Mutational analysis of a nanobody against a grass glutathione transferase

The site on this glutathione transferase from Poaceae mixes aromatic and aliphatic side chains with charged groups, spread over helices and loops. A binder must cover the nonpolar surface without leaving buried polar groups unpaired.

Target sequence: MAAMKPVLYSAAISSCSYRVRIALSLKGVEYEYRTVEWNDTDYEKINPIKYVPALQDGDILVSDSLAIILYLEDKYPQHPLLPQDLKRKALNLQIANIVCSSIQPLQCYAVIGLIKGKLGPDESLQIVHHYIDKGFRAIEKLLEGCDSKFATGDEVQLADVFLAPQIHAGVTRFDIDMSKYPHLERFYKAYMEIPAFQAARPENQPDAPSLRQ

Starting nanobody (VHH) sequence: EVQVVESGGGLVQPGGSLRLSCAASGFEGDMDFYEVAWYRQAPGNQHERVAIILIFDIIKYRDSVKGRFTISRDNAKNTGYLQMNSLKSEDTAVYYCATTEFDDDYDGLGLVYWGQGTQVTVSS

Predicted complex (target, then binder):
Amino acid sequence: MAAMKPVLYSAAISSCSYRVRIALSLKGVEYEYRTVEWNDTDYEKINPIKYVPALQDGDILVSDSLAIILYLEDKYPQHPLLPQDLKRKALNLQIANIVCSSIQPLQCYAVIGLIKGKLGPDESLQIVHHYIDKGFRAIEKLLEGCDSKFATGDEVQLADVFLAPQIHAGVTRFDIDMSKYPHLERFYKAYMEIPAFQAARPENQPDAPSLRQ
Amino acid sequence: EVQVVESGGGLVQPGGSLRLSCAASGFEGDMDFYEVAWYRQAPGNQHERVAIILIFDIIKYRDSVKGRFTISRDNAKNTGYLQMNSLKSEDTAVYYCATTEFDDDYDGLGLVYWGQGTQVTVSS
């Protein structure tokens, strides 16, 4: 048997999993899509924190979407997501880290469940809205004067791989008004035209909340 | 084990009304955080979402049904509803309910459960 294709542990609605699906699609890497079952006590052996995504690539097992994508950058150097220019590279990492450190952790189901249980649904939604707005406004400021097709140029880069899933979740699950963020709104429209971003969409995954085949 | 059962489908004349129900059972623990969605599929067409109540009770409708369909739920009965008014022939489809159980104990993975569908036929 030749080298096995990577296994991606994913959930369709997970914005973090969506990031990795985009990266794999952009790089043209075929992978096995694997869901995590609710009562799967074995998943902790794959990822001790039990979140998705996780990637199994031969004897390499890595979780956390940023770590996974940096691994993919080294393993599959086609379609590089980090430019060589130091300033552009730093901006890509900065935007990606705002998304994964300052926005998304406050909207995952585990955190939402805790907050909603303590504060009720209205106040919990206000918290999610607050941190999405804070992060998006910060990114808009970093992009002040930007006229490129995407966040850091005319090619899709790491920042875009993190932005598209965050904007998608904001719009489809939390009713965020993107007209408040003109650069991000423009990029999102461009992302939705890219086949790799379309293929990775939550609605197109085997475990999407659509009917089984 | 969780089970989802749709009911309320049938044959109706154009302009008529139907109320679909989505009864969920077998949930463990607190049900406060689940989502309810209605999908439909006509023969030869792709599945399409008709209406959804999201985790924060945000409601969204497909444009073609806005003003005619109303999604609701009764958490005390673990039942979702789709009131369909002013039905048109293009609403003919098998309608499916999807419910999401919010799983706080398994690191926040949302679990989606599907029913087997109920036929709605709007005959001219």

All structures and binding outcomes described here were computed, and none was measured. Numbering is sequential along each chain. Mutations always refer to the binder, whose variable loops are CDR1 to CDR3. Each variant was built on and compared with the reference, the best design up to that point.

1. D107N removed the charge from a CDR3 aspartate that lay against target Y51. Carrying it, the binder was predicted to attach less firmly. No reliable bound arrangement emerged, but since asparagine is similar in size, the carboxylate itself probably mattered.

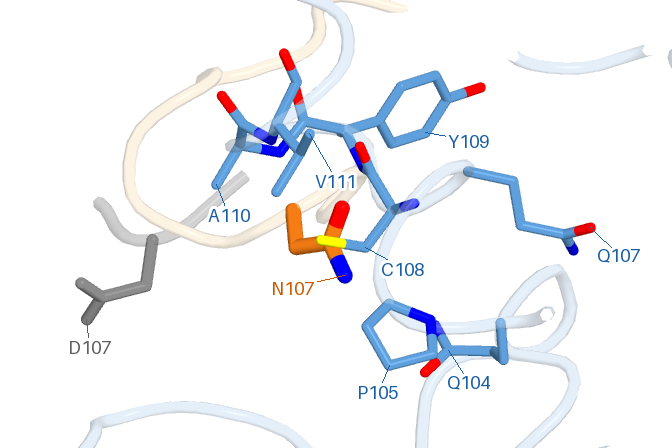
D107N overlaid on the reference pose near target Q104, C108 and Y109, with the old side chain gray, the new one orange and target residues blue. Here and below, any dashes link polar atoms that lie close in one sampled model; the description keeps to bonds found in a majority of the models.

2. In L54W+D107E+Y113L, binder L54 had touched target R173 and D107 target Y51, while Y113 had no stable partner. The variant looked like a worse binder than the reference in the prediction. Its placement was uncertain, and no single mutation could be blamed.

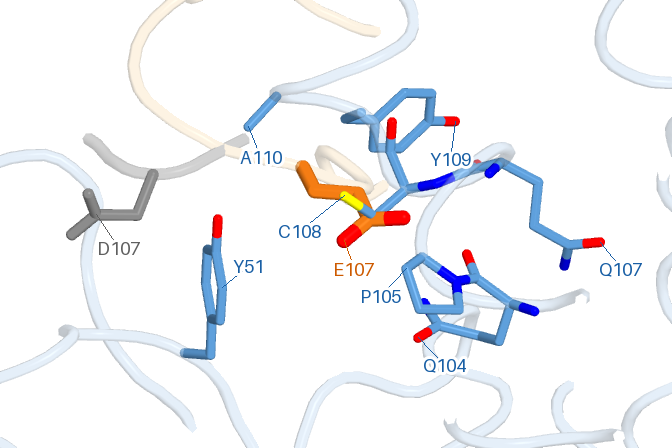
D107E overlaid on the reference pose near target Y51, Q104 and Y109.

3. Y106L+G110F replaced a CDR3 tyrosine resting on target W38 and N39 and a glycine without persistent contacts. The predicted effect on binding was unfavorable. The complex was not modelled with confidence; losing the tyrosine ring or the glycine's flexibility may have disturbed the loop.

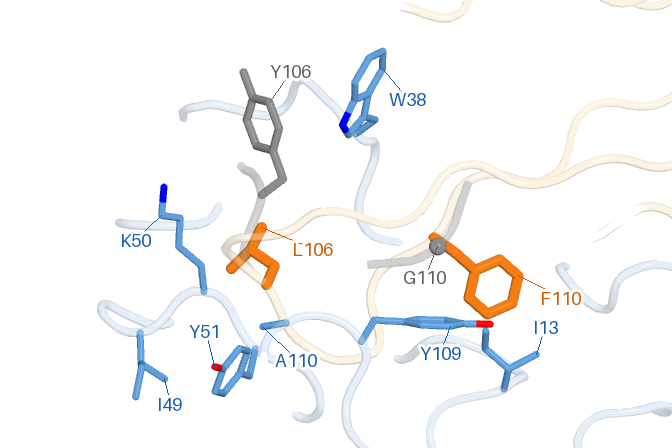
Y106L+G110F overlaid on the reference pose near target W38, K50 and Y109.

4. Y113H changed a CDR3 residue that made no lasting contact with the target. Predicted binding moved upward, and the variant became the reference. H113 also lacked a partner, but binder Y106 gained a hydrogen bond to the backbone of target D40, suggesting an indirect effect on loop conformation.

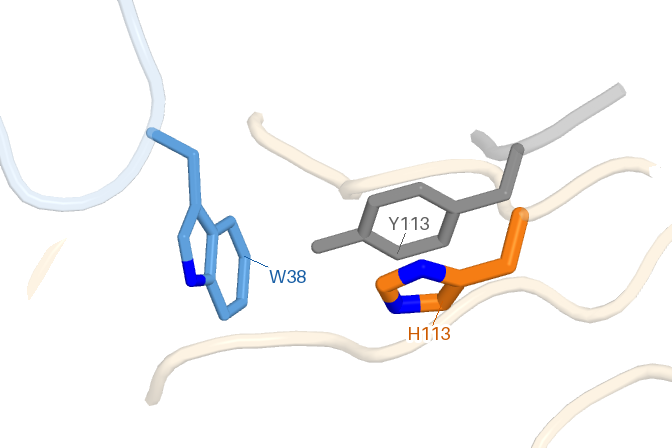
Y113H shown with target W38.

5. In F56L+D104F, the CDR2 phenylalanine had contacted target I112, P121, S124, L125, V128 and F174, and the CDR3 aspartate target A110. Introduced together, the mutations improved predicted binding and were carried forward. L56 occupied much the same helical patch, adding target K116 but leaving P121 and V128, while F104 met target G113 and L114. Binder D57 now touched target P121. A better fit at position 56, added nonpolar contact at 104, or both could explain the gain.

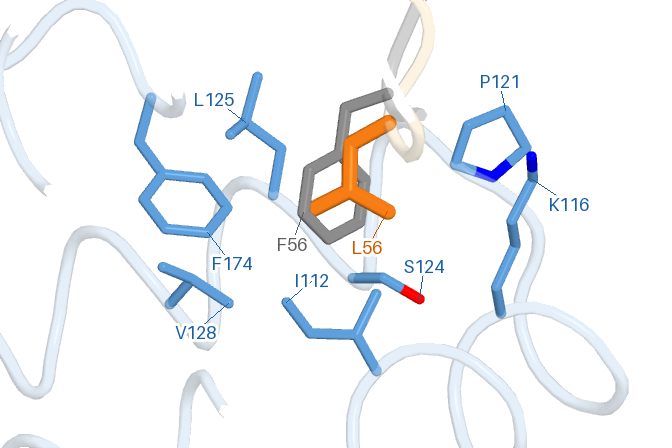
F56L among target I112, K116, L125 and F174.

6. D105I+Y106M altered neighboring CDR3 residues that engaged target K50, through a salt bridge and packing, respectively. Set against the reference, its predicted binding was far inferior. I105 only grazed target K50 and Y51, although M106 reached target V36, Y43 and K50. The lost charge pair probably contributed, as may the loss of framework contacts with target S210 and L211.

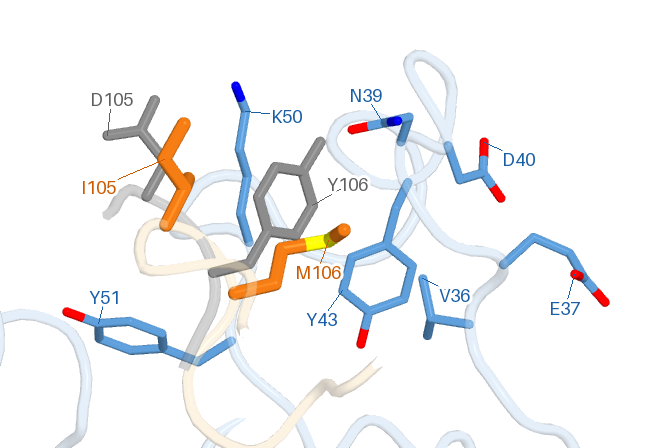
D105I+Y106M near target V36, Y43, K50 and Y51.

7. In F104V+D107M, binder F104 had covered target G113 and L114, while D107 had touched target Y51 and C108 and hydrogen-bonded to the backbone of target Y109 and A110. With both mutations, the binder was expected to hold less firmly. V104 kept only target L114, and M107 shifted to target V36. Methionine cannot reproduce the carboxylate's hydrogen bonds, a likely part of the cost.

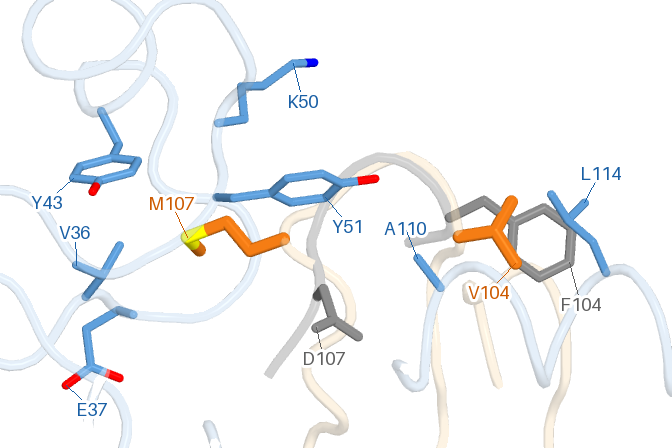
F104V+D107M near target V36, Y51, A110 and L114.

8. I58M replaced a CDR2 isoleucine lying against target L125, F174 and D175. The modelled variant appeared to be a poorer binder than the reference. M58 retained target L125 and D175 but not F174. A flexible, unbranched chain may suit this position less well than a β-branched one.

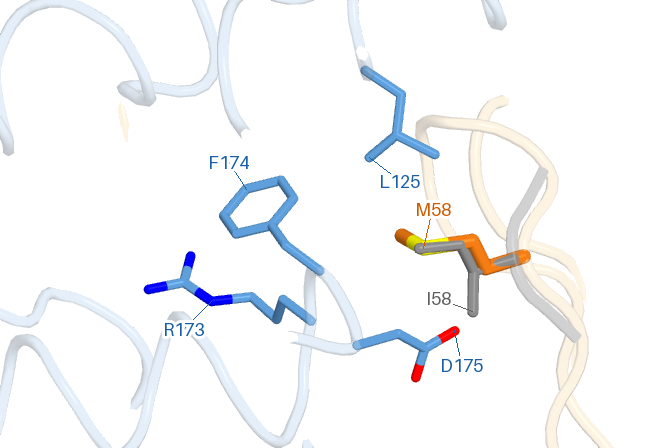
I58M beside target L125, F174 and D175.

9. F104W enlarged the CDR3 ring that rested on target G113 and L114. The computed effect on binding was essentially null, and the reference was kept. W104 lay against target Y109 and G113, and binder D32 gained a salt bridge to target K116. The position apparently accommodated either ring, with no net benefit from the new contacts.

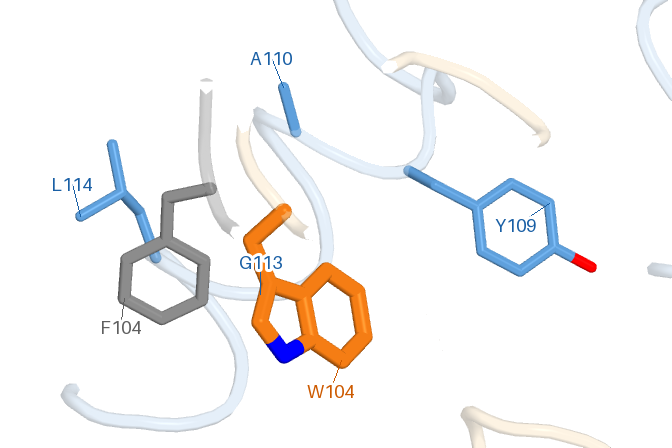
F104W beside target Y109, G113 and L114.

10. In I55V+F104L, binder I55 had contacted target Y109 and I112, with a backbone hydrogen bond to target K116, and F104 had contacted target G113 and L114. The direction of predicted binding was downward. V55 lost target I112 but kept its other partners, and L104 sat on target A110 and G113. Either smaller side chain may have buried less nonpolar surface.

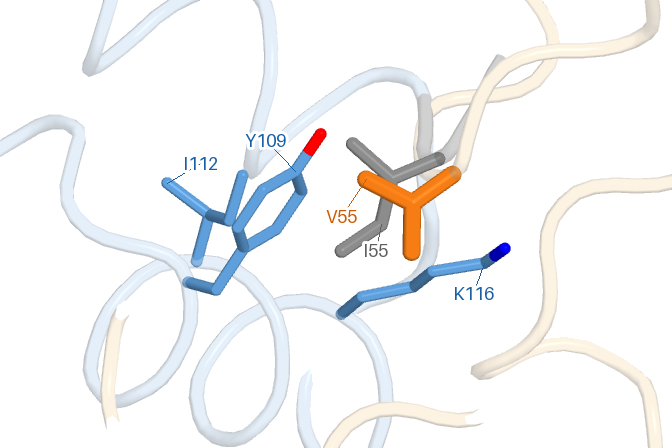
I55V beside target Y109, I112 and K116.

11. K60W+L111I replaced a CDR2 lysine, which formed a salt bridge with target D175 and a hydrogen bond to the backbone of target V171, and a CDR3 leucine touching target W38. In this binder, the pair severely impaired predicted binding. No dependable pose resulted. Loss of the lysine's polar bonds was a plausible cause, although L111I was not tested alone.

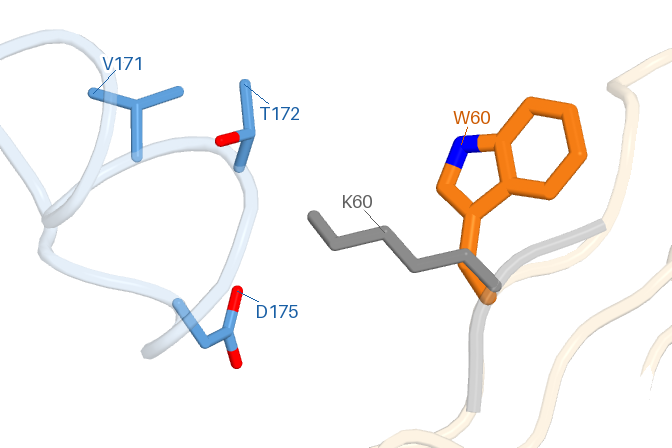
K60W shown with target V171, T172 and D175.

12. In G29H+I55L+I58V, G29 in CDR1 had brushed target W38, I55 had engaged target Y109, I112 and K116, and I58 target L125, F174 and D175. Compared with the reference, predicted binding was superior, and all three mutations were retained. H29 had no stable partner, L55 preserved the isoleucine's contacts, and V58 lost target F174. Elsewhere, binder F33, D105 and V112 gained packing against target K116, K50 and P209, respectively. The local contacts did not explain the gain, which may have reflected a subtle reseating.

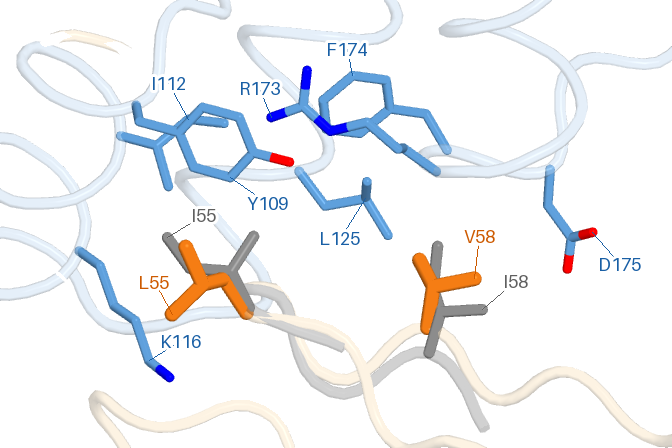
I55L+I58V near target Y109, I112, L125 and D175.

13. In H29Y+F102P+G110V, binder H29 had lacked a regular partner, F102 had leaned on target Y109, and G110 had skimmed target W38. Bearing these mutations, the binder was predicted to attach less firmly. Y29 remained unengaged, and P102 and V110 both touched target Y109. Adding proline and removing glycine may have restricted CDR3 unfavorably.

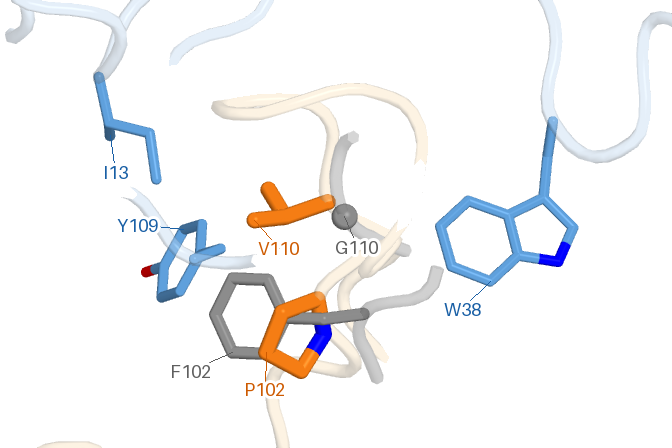
F102P+G110V near target I13, W38 and Y109.

14. L56F restored the starting residue where leucine contacted target I112, K116, S124, L125 and F174. In the prediction, this looked like a far worse binder than the reference. It could not be placed reliably on the target. This single mutation isolated a preference for leucine in this background, perhaps because the larger, rigid ring crowded the patch.

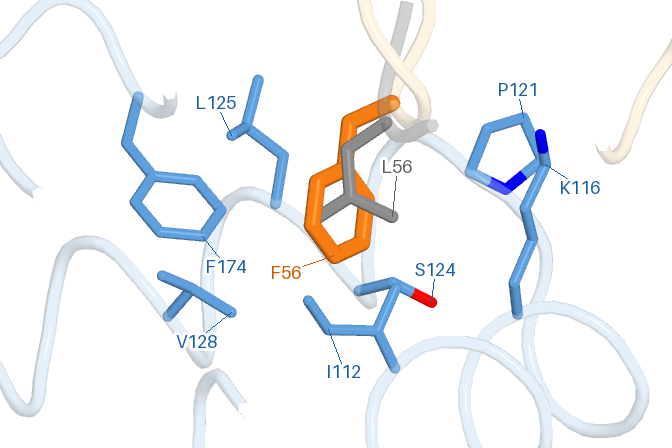
L56F shown with target I112, K116, L125 and F174.

15. G108I+V112F enlarged a CDR3 glycine lightly touching target A11, I13 and Y109 and a valine resting on target P209. The modelled effect on binding was unfavorable. I108 reached target A11, V36, E37 and W38, and F112 stayed on target P209. Other contacts formed too, but binder F33, Q41 and H47 lost target K116, L211 and S210, respectively, suggesting that the added bulk displaced the binder.

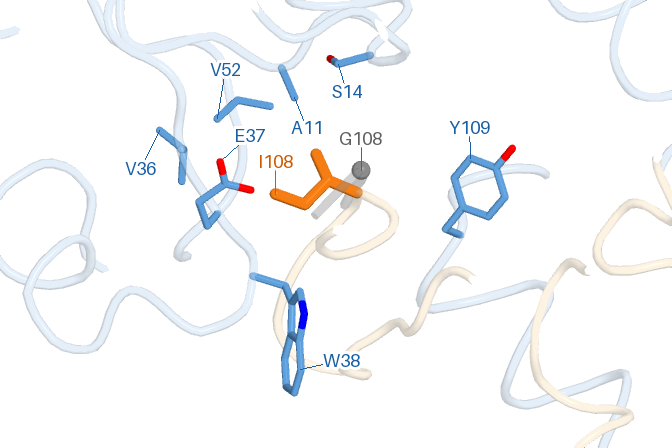
G108I near target A11, V36, E37 and W38.

16. In L54I+F102N+L109Q, binder L54 had contacted target R173, F102 target Y109, and L109 target V36 and W38. Predicted binding moved sharply downward. No trustworthy complex was obtained. Polar amides probably substituted poorly for nonpolar side chains against the target's rings, though L54I may also have contributed.

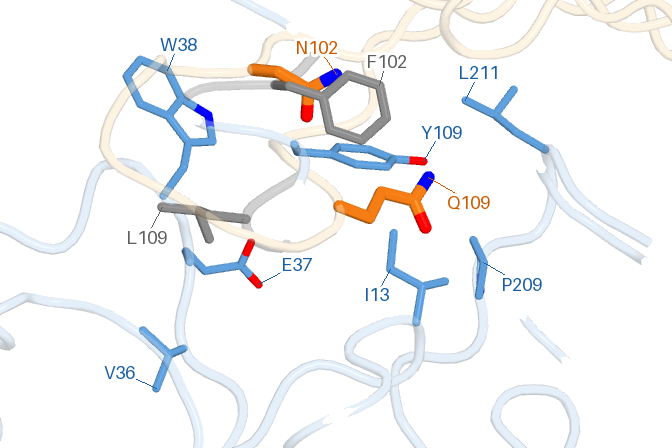
F102N+L109Q shown with target V36, W38 and Y109.

17. In L55I+I59V+K60E, binder L55 had engaged target Y109, I112 and K116, I59 had grazed target D175, and K60 had bonded to target V171 and D175. Together, the mutations greatly impaired predicted binding. I55 kept the leucine's contacts, V59 had no steady partner, and E60 scarcely reached target V171 and T172. Charge reversal near target D175 was the likeliest cause, though it was not isolated.

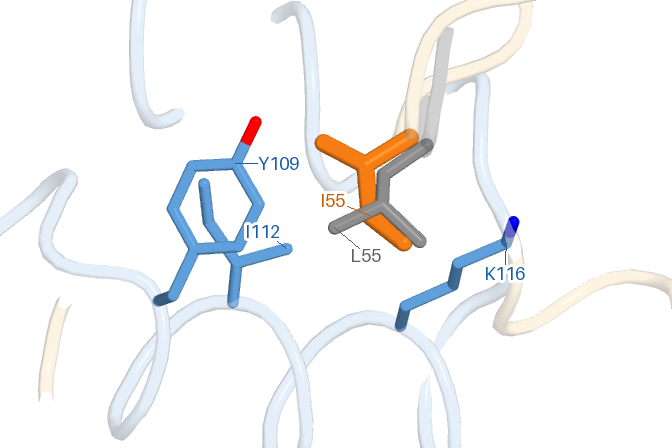
L55I beside target Y109, I112 and K116.

The best design overall was variant 12, which carried G29H+I55L+F56L+I58V+D104F+Y113H and was predicted to bind far better than the starting nanobody, with a confidently modelled interface.

Final sequence: EVQVVESGGGLVQPGGSLRLSCAASGFEHDMDFYEVAWYRQAPGNQHERVAIILLLDVIKYRDSVKGRFTISRDNAKNTGYLQMNSLKSEDTAVYYCATTEFDFDYDGLGLVHWGQGTQVTVSS

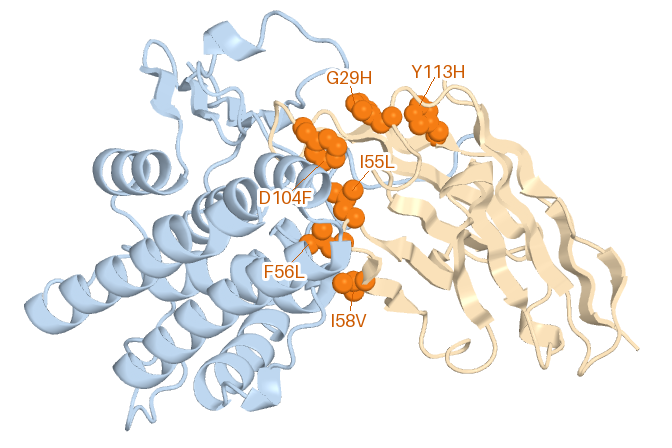
The final complex, with the target pale blue, the binder pale orange and side chains that differ from the start as orange spheres.

Overall, the predictions favored aliphatic CDR2 side chains against the target's helices. The clearest preference was for leucine at binder position 56, facing target I112, L125 and F174, accompanied by leucine or isoleucine at 55 and a β-branched residue at 58. In CDR3, the favored designs placed aromatic rings at 102 and 104 near target Y109 and G113, tyrosine at 106 near target K50, and leucines at 109 and 111 on target W38, although this evidence came mostly from combined mutations. Framework residues, including W114, covered target P209 to L211 but were never varied.

The predictions also favored keeping binder K60 paired with target D175, binder D105 with target K50, and binder D107 with the backbone around target Y109. Changes to avoid were phenylalanine at 56, methionine at 58 and asparagine at 107 and, less certainly, loss of charge at 60 or 105, polar residues at 102 and 109, and bulk in place of binder G108 and G110.